# A minibinder against a MerR family transcriptional regulator

The binder covers a mostly helical surface on a MerR family transcriptional regulator from Gammaproteobacteria, where nonpolar side chains lie among serines, charged residues and neighboring loops. It is a 79-residue minibinder that meets this surface with four strands and their adjoining loops. All structures and binding outcomes here are computational predictions, and none comes from an assay.

Target sequence: MKIKQHERVTGILLDEESELSLSELCRACGVPAERIIALVEEGVIEPRHRQPQWRFSGICVRRVRRAYTLERDLGINLAGAALAIELLEEIERLQAHLARVEQRRKR

Starting binder sequence: GIPFFVAPGFGRVMFEIKDKDGNNYLVAEDLETGIAEIYNDDEGKLAREFTFDFDLKSDADIPELVDRLAEAALEELAQ

Predicted complex (target, then binder):
């Protein structure tokens, strides 16, 4: 038996300019609404707008997926996932900065 | 039928419905417990929670579950 033409969201490219409703974000990430709400409460993601309705940037998908992966693979709670995401993003920023400094070093 | 999606690893099936006023809701069913939740998509808040029992024998039965749950959810919202 094959399902599942809606099991995965396909054919939609997500970028900074995408605006997603709560339902659309759940679909894109494959997580339930309670999960998105918890991530907002913990500050892992924040809606771009709350009025007249919650709207999320498409870039939130990466953070949501990262939080899910961290909890699944490491068994840490949501607060731990939030901290880990912040640290990973800071490492990425520092590595990018270091790469630019090394490219500019000339004698 | 009604388009639906699953949250892998969470045991949830989810889909959207509209009420008669055009408001959008996200409906979710925990396939293990039978607890259904209705979220107001605009406010990101739980609007209703109720028990919806369905004898799900295989994934092939999910479309029927979704059709029945959509009806129950609309009835719940009407109260």
């Amino acid at each position: 038996m094959k399902i599942k033409q809606h099991e995965r969201v396909t054919g939609i490219l997500l970028d900074e300019e995408s605006e997603l409703s709560l339902s659309e974000l759940c679909r894109a990430c494959g997580v339930p609404a309670e999960r998105i709400i918890a991530l907002v409460e913990e500050g892992v993601i924040e809606p771009r707008h709350r009025q007249p309705q919650w709207r999320f940037s498409g870039i939130c998908v990466r953070r949501v997926r990262r939080a899910y992966t961290l909890e699944r693979d490491l068994g840490i709670n949501l607060a731990g996932a939030a901290l880990a995401i912040e640290l990973l993003e800071e490492i990425e920023r520092l590595q990018a900065h270091l790469a630019r400094v090394e490219q500019r070093r000339k004698r | 039928g009604i388009p639906f999606f699953v949250a892998p690893g969470f045991g949830r099936v989810m889909f959207e419905i509209k009420d008669k006023d055009g408001n959008n809701y996200l409906v979710a069913e925990d396939l293990e417990t039978g607890i259904a939740e209705i979220y107001n998509d605009d406010e990101g808040k739980l609007a209703r929670e109720f028990t919806f029992d369905f004898d799900l024998k295989s994934d092939a039965d999910i479309p029927e579950l979704v059709d029945r749950l959509a009806e129950a959810a609309l009835e719940e919202l009407a109260q």

Each mutant carries one mutation in the binder and is compared with the template, meaning the best design so far. The starting binder is the first template.

## The first strand and the loop after it

Is the Val6→Leu mutant a better binder than the template?

Prediction: Yes, it is expected to bind better. In the binder's first strand, Val6 has no lasting contact with the target, and Leu6 only grazes target Gly30. So light a touch does not readily explain the gain. Leu6 is carried forward.

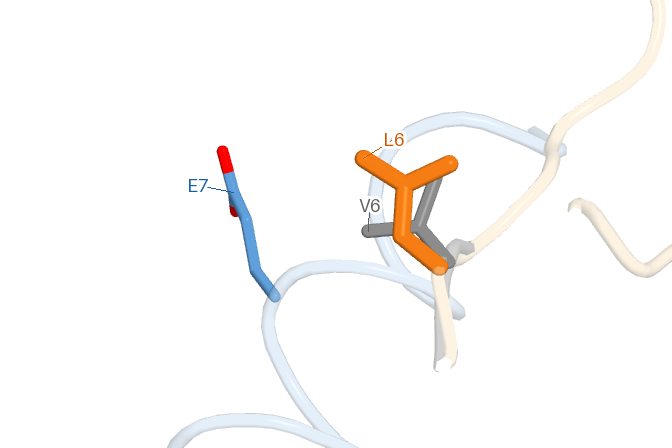
Val6→Leu is shown with target Glu7, with the old side chain in gray, the new one in orange and target residues in blue. Each close-up shows one of several predicted models, with close polar atoms joined by dashes; the description keeps to bonds found in a majority of the models.

Could Gly9→Glu give the binder a tighter hold on the target?

Prediction: Yes, the modelled hold is tighter. Binder Gly9, in the loop after the first strand, only brushes target Tyr68. Glutamate lies against that tyrosine, hydrogen-bonds to it and forms a salt bridge with target Arg72. These additions apparently outweigh a lost contact between binder Phe10 and target Arg35. Glu9 joins the template.

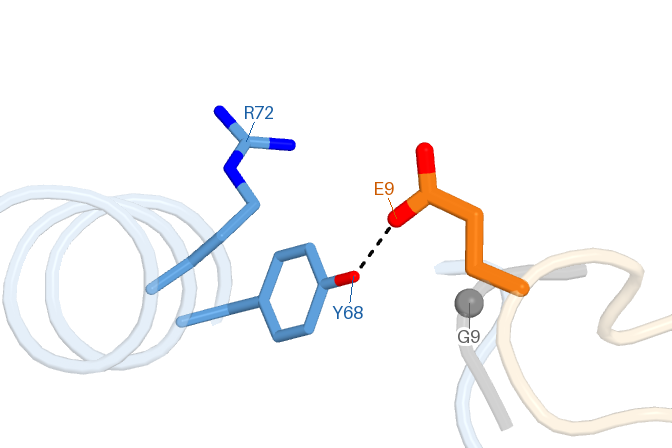
Gly9→Glu is shown with target Tyr68 and Arg72.

## The face of the sheet

Does the Arg12→Trp mutant outperform the template at binding?

Prediction: No, it is computed to underperform by a wide margin. Arg12, on the binder's second strand, rests against target Pro32 and pairs its charge with target Glu34. With tryptophan, the binder cannot be placed reliably on the target. The rigid indole may be too bulky for a space that accommodates a flexible arginine. The template keeps Arg12.

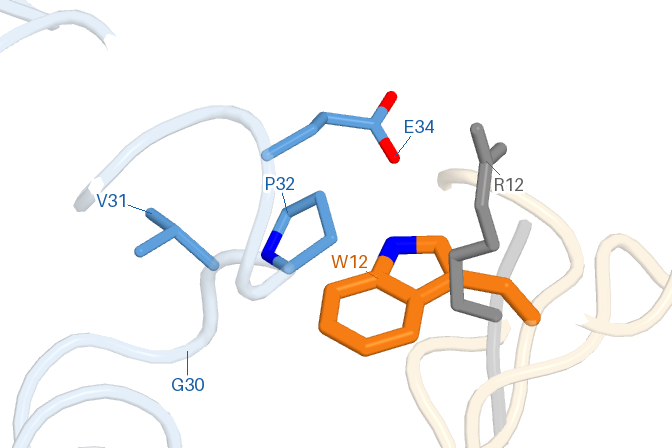
Arg12→Trp is overlaid on the template's pose, with target Gly30, Val31, Pro32 and Glu34.

What happens to binding if Arg12→Thr is introduced?

Prediction: Modelled binding stays about the same. Threonine keeps the contact with target Pro32 but gives up the salt bridge to target Glu34. Elsewhere, binder Phe10 regains target Arg35, while binder Met14 loses target Val31. The salt bridge seems dispensable, which supports bulk as the trouble with tryptophan. The mutation is not adopted.

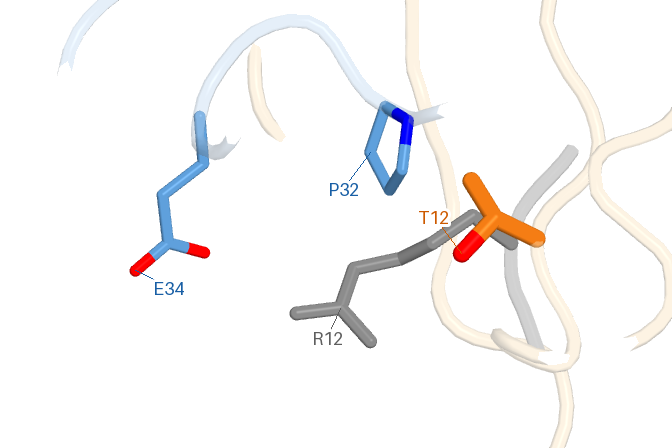
Arg12→Thr is shown with target Pro32 and Glu34.

Does Tyr39→Ile weaken or strengthen the association with the target?

Prediction: It weakens the predicted association. Tyr39, on the binder's fourth strand, spreads across Ala33, Glu34 and Ile37 of a target helix. Isoleucine reaches only target Ala33. Although hydrophobic, it probably lacks the length and broad ring needed to cover this patch. Tyr39 stays.

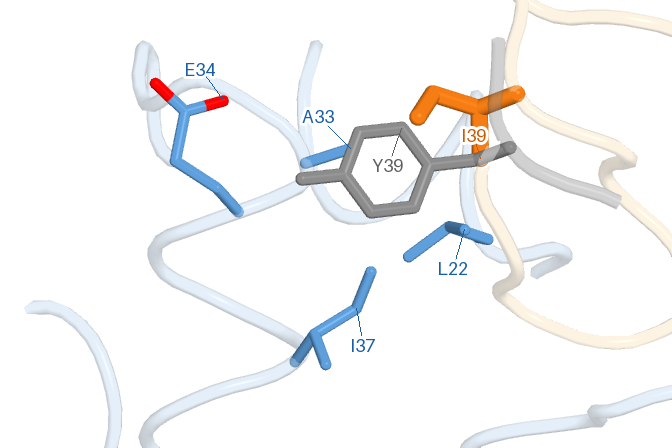
Tyr39→Ile is shown with target Leu22, Ala33, Glu34 and Ile37.

How does predicted affinity change with Phe5→Glu?

Prediction: Predicted affinity falls sharply. Phe5, on the binder's first strand, lies against target Cys26 and Arg27, and the mutant yields no trustworthy model of the complex. Glutamate might look like a partner for the arginine, but the result suggests that this site needs the nonpolar cover of the ring. Phe5 is retained.

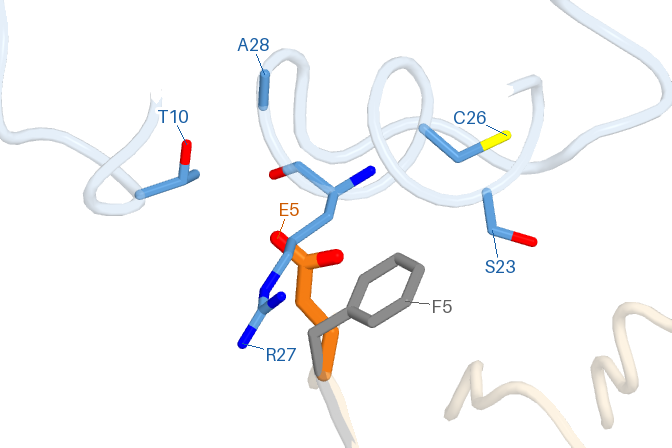
Phe5→Glu is overlaid on the template's pose, with target Thr10, Ser23, Cys26, Arg27 and Ala28.

Is the Arg12→Asn mutant a better binder than the template?

Prediction: No, the two are predicted to be on par. Like threonine, asparagine touches target Pro32 without a salt bridge to target Glu34. Binder Ala7 also reaches that proline, while binder Met14 leaves target Val31. A small, neutral side chain again appears sufficient. The template is unchanged.

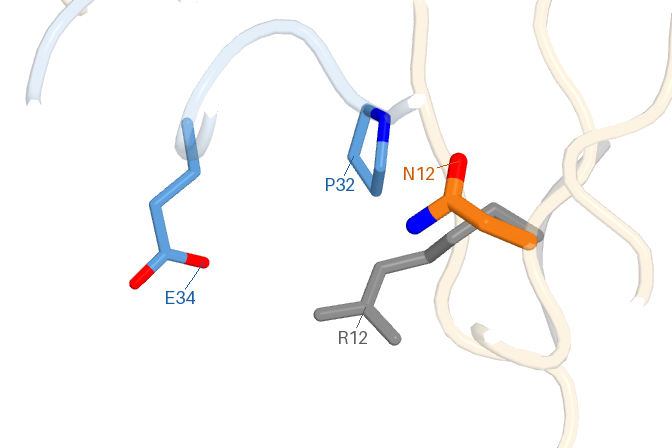
Arg12→Asn is shown with target Pro32 and Glu34.

## The loops flanking the sheet

Could Asp42→Trp tighten the binder's hold on the target?

Prediction: No, the expected hold is far looser. Asp42, in the loop after the binder's fourth strand, sits against target Gln53 and shares a backbone-to-backbone hydrogen bond with target Trp54. No dependable bound arrangement emerges for the mutant. Tryptophan could in principle make the same backbone bond, so its bulk or the lost charge may be what disturbs these loops. Asp42 remains.

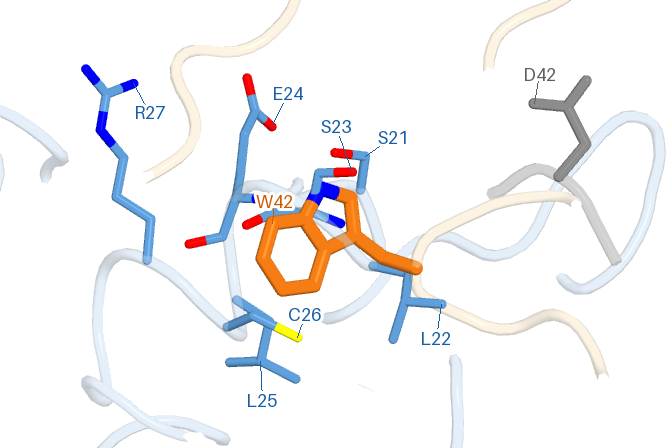
Asp42→Trp is overlaid on the template's pose, with target residues Ser21 through Arg27.

Does the Glu9→Val mutant outperform the template at binding?

Prediction: No, its computed binding is far poorer. Valine cannot reproduce the hydrogen bond from binder Glu9 to target Tyr68 or the salt bridge to target Arg72, and the mutant's placement is uncertain. Glycine lacks those bonds too, yet allows a defined complex, so the branched valine may also strain the loop. Glu9 is kept.

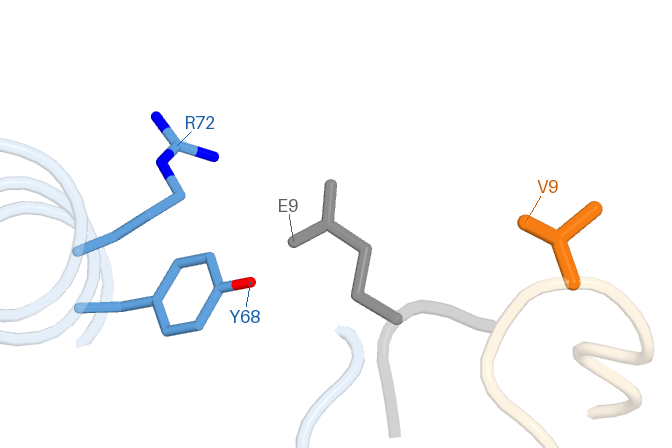
Glu9→Val is overlaid on the template's pose, with target Tyr68 and Arg72.

What happens to binding with Glu43→Thr?

Prediction: Modelled binding increases. The binder's loop residue Glu43 makes a backbone hydrogen bond to target Trp54, whereas threonine only skims that residue. Elsewhere, binder Asp42 gains a salt bridge with target Arg55 and binder Phe10 meets target Arg35, while binder Met14 loses target Val31. Removing a neighboring negative charge may help Asp42 settle against the target, although the contacts do not single out a cause. Thr43 joins Leu6 and Glu9 in the template.

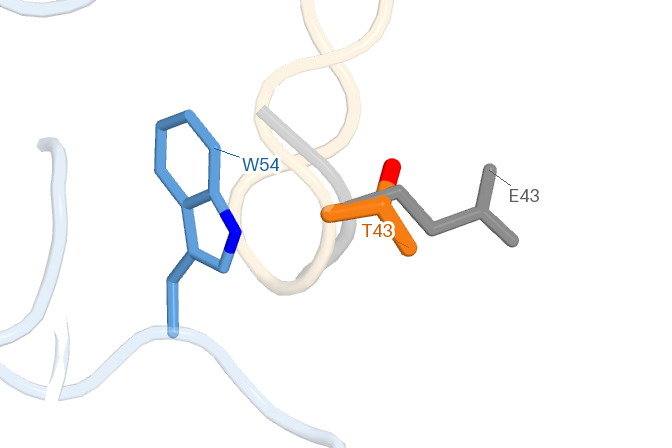
Glu43→Thr is shown with target Trp54.

## The second strand and the loop after the fourth

With Thr43 in place, does Arg12→Thr weaken or strengthen the association?

Prediction: It does neither, leaving the computed association similar. Threonine again keeps target Pro32 and forgoes target Glu34. Binder Met14 gains target Cys26, and binder Thr43 makes a backbone hydrogen bond to target Trp54. Meanwhile, binder Asp41 stops nestling against target Ser23, and binder Asp42 loses its bridge to target Arg55. These shifts seem to balance, and the template keeps Arg12.

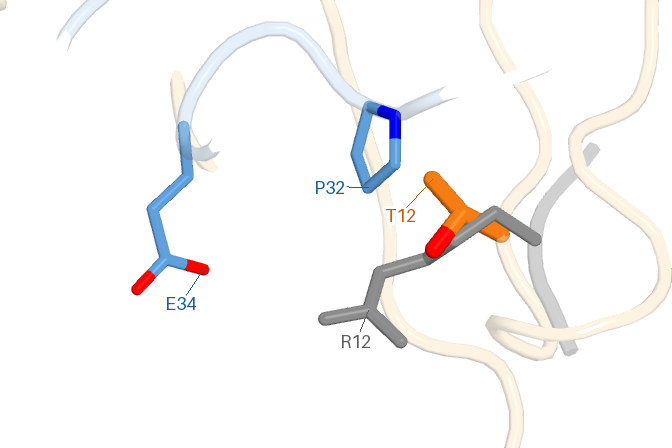
Arg12→Thr is drawn with target Pro32 and Glu34.

What change in predicted affinity follows from Lys45→Glu?

Prediction: Predicted affinity falls. Neither side chain at this binder loop position makes persistent contact with the target. Binder Glu16 gains a salt bridge with target Arg27, while binder Asp42 loses its bridge with target Arg55. That same bridge disappears harmlessly in the previous mutant, so the contacts alone do not explain the decline. Extra negative charge may unsettle an already acidic loop. Lys45 stays.

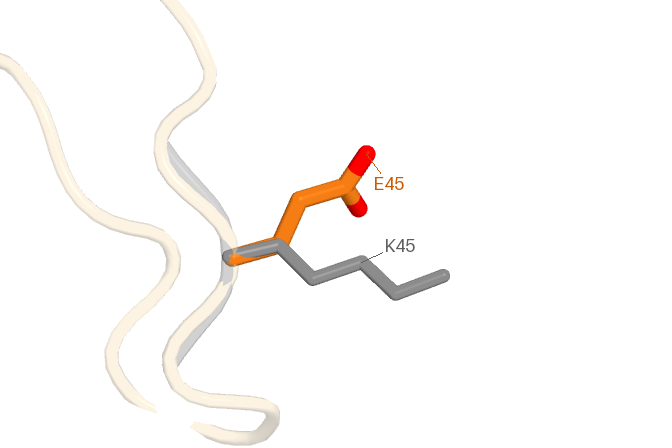
Lys45→Glu is shown with no target residue near enough to draw.

With Thr43 in place, is the Arg12→Asn mutant a better binder than the template?

Prediction: No, they are expected to bind about equally. Asparagine retains target Pro32 without the bridge to target Glu34. Binder Ala7 and Met14 gain target Pro32 and Cys26, respectively, and binder Asp42 hydrogen-bonds to target Gln53. Binder Glu9 and Asp42 lose their salt bridges, and binder Asp41 fits less closely against target Ser23. The interface appears to absorb these exchanges, and the template stands.

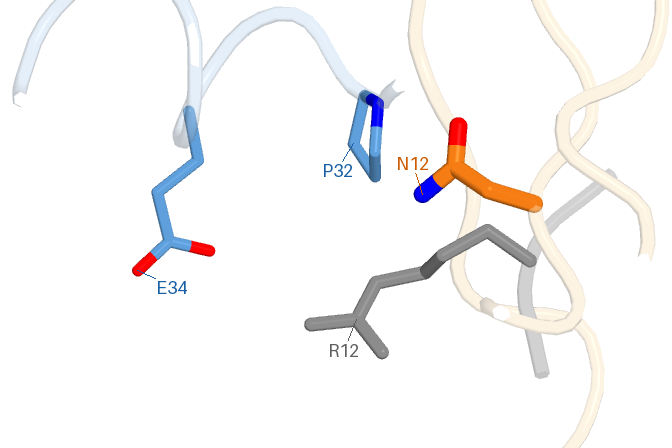
Arg12→Asn is drawn with target Pro32 and Glu34.

## Loop residues facing the target's helices

Could Asp41→Ile give the binder a tighter hold?

Prediction: No, the predicted hold is much looser. Binder Asp41 tucks against target Ser23, near the start of a helix, and hydrogen-bonds to both its side chain and its backbone. A carboxylate suits the exposed backbone amides typical of such a site. Isoleucine's side chain cannot make these bonds, which may be why no convincing complex is obtained. Asp41 is retained.

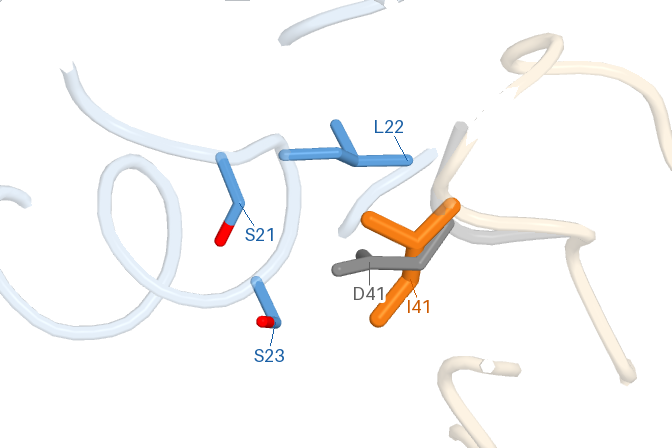
Asp41→Ile is overlaid on the template's pose, with target Ser21, Leu22 and Ser23.

Does the Asp41→Ala mutant outperform the template at binding?

Prediction: No, it is modelled as greatly underperforming. The bonds to target Ser23 vanish, binder Ala41 finds no stable partner, and the binder sits differently on the target. Since small alanine and larger isoleucine both fare badly, the missing carboxylate is a likelier cause than crowding. Asp41 again stays.

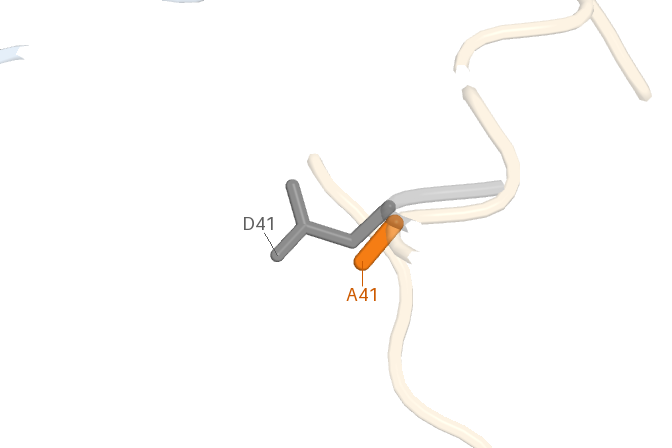
Asp41→Ala is shown with the template binder overlaid on the mutant's pose and no target residue near enough to draw.

What happens to binding if Phe10→Val is introduced?

Prediction: Computed binding decreases steeply. From the loop after the first strand, binder Phe10 contacts target Val31, Pro32, Arg35 and Tyr68. With valine, the binder has no well-defined position on the target. Valine is nonpolar but probably too short to span this cluster. Phe10 is kept.

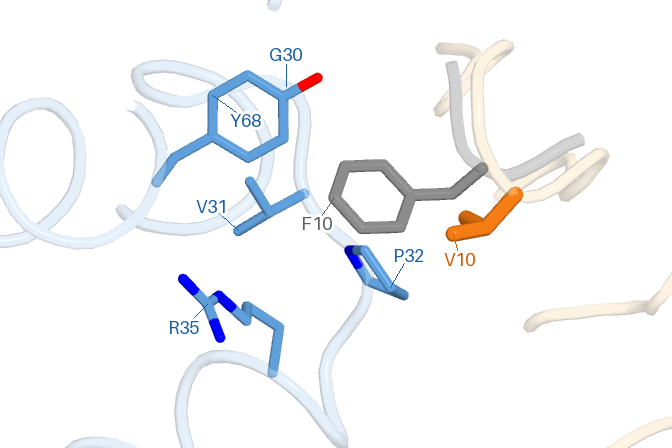
Phe10→Val is shown with target Gly30, Val31, Pro32, Arg35 and Tyr68.

## The whole interface

The best design overall carries Val6→Leu/Gly9→Glu/Glu43→Thr. It is predicted to bind far better than the starting binder, and its interface is modelled with confidence.

Final binder sequence: GIPFFLAPEFGRVMFEIKDKDGNNYLVAEDLETGIAEIYNDDTGKLAREFTFDFDLKSDADIPELVDRLAEAALEELAQ

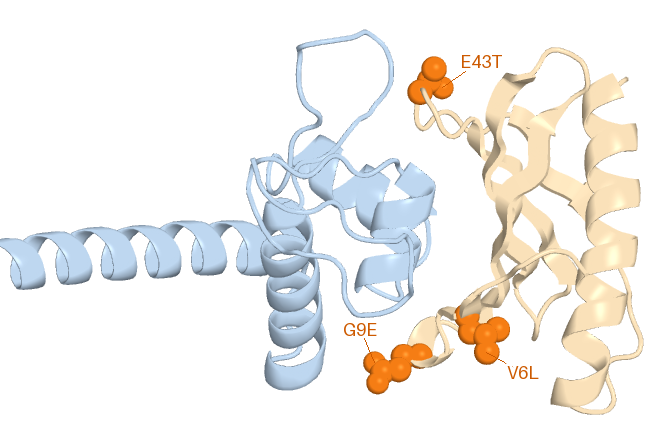
The final complex shows the target in pale blue and the binder in pale orange, with side chains that differ from the start as orange spheres.

## What this target wants from a binder

The predictions favor aromatic rings at three binder positions: Phe5 against target Cys26 and Arg27, Phe10 among target Val31, Pro32, Arg35 and Tyr68, and Tyr39 over target Ala33 and Ile37. They also favor well-placed carboxylates in the binder's loops: Asp41 at target Ser23, Glu9 at target Tyr68 and Arg72, and Asp42 beside the target loop from Gln53 to Arg55.

At the binder's margins, Leu6, Thr43 and Lys45 are preferred over the alternatives tried, despite little or no direct contact. Binder position 12 accepts arginine, threonine or asparagine, each touching target Pro32, so its salt bridge appears optional.

In the binder, the predictions argue against tryptophan at positions 12 and 42, short branched side chains at 9, 10 and 39, glutamate at 5 and 45, and removing the carboxylate at 41.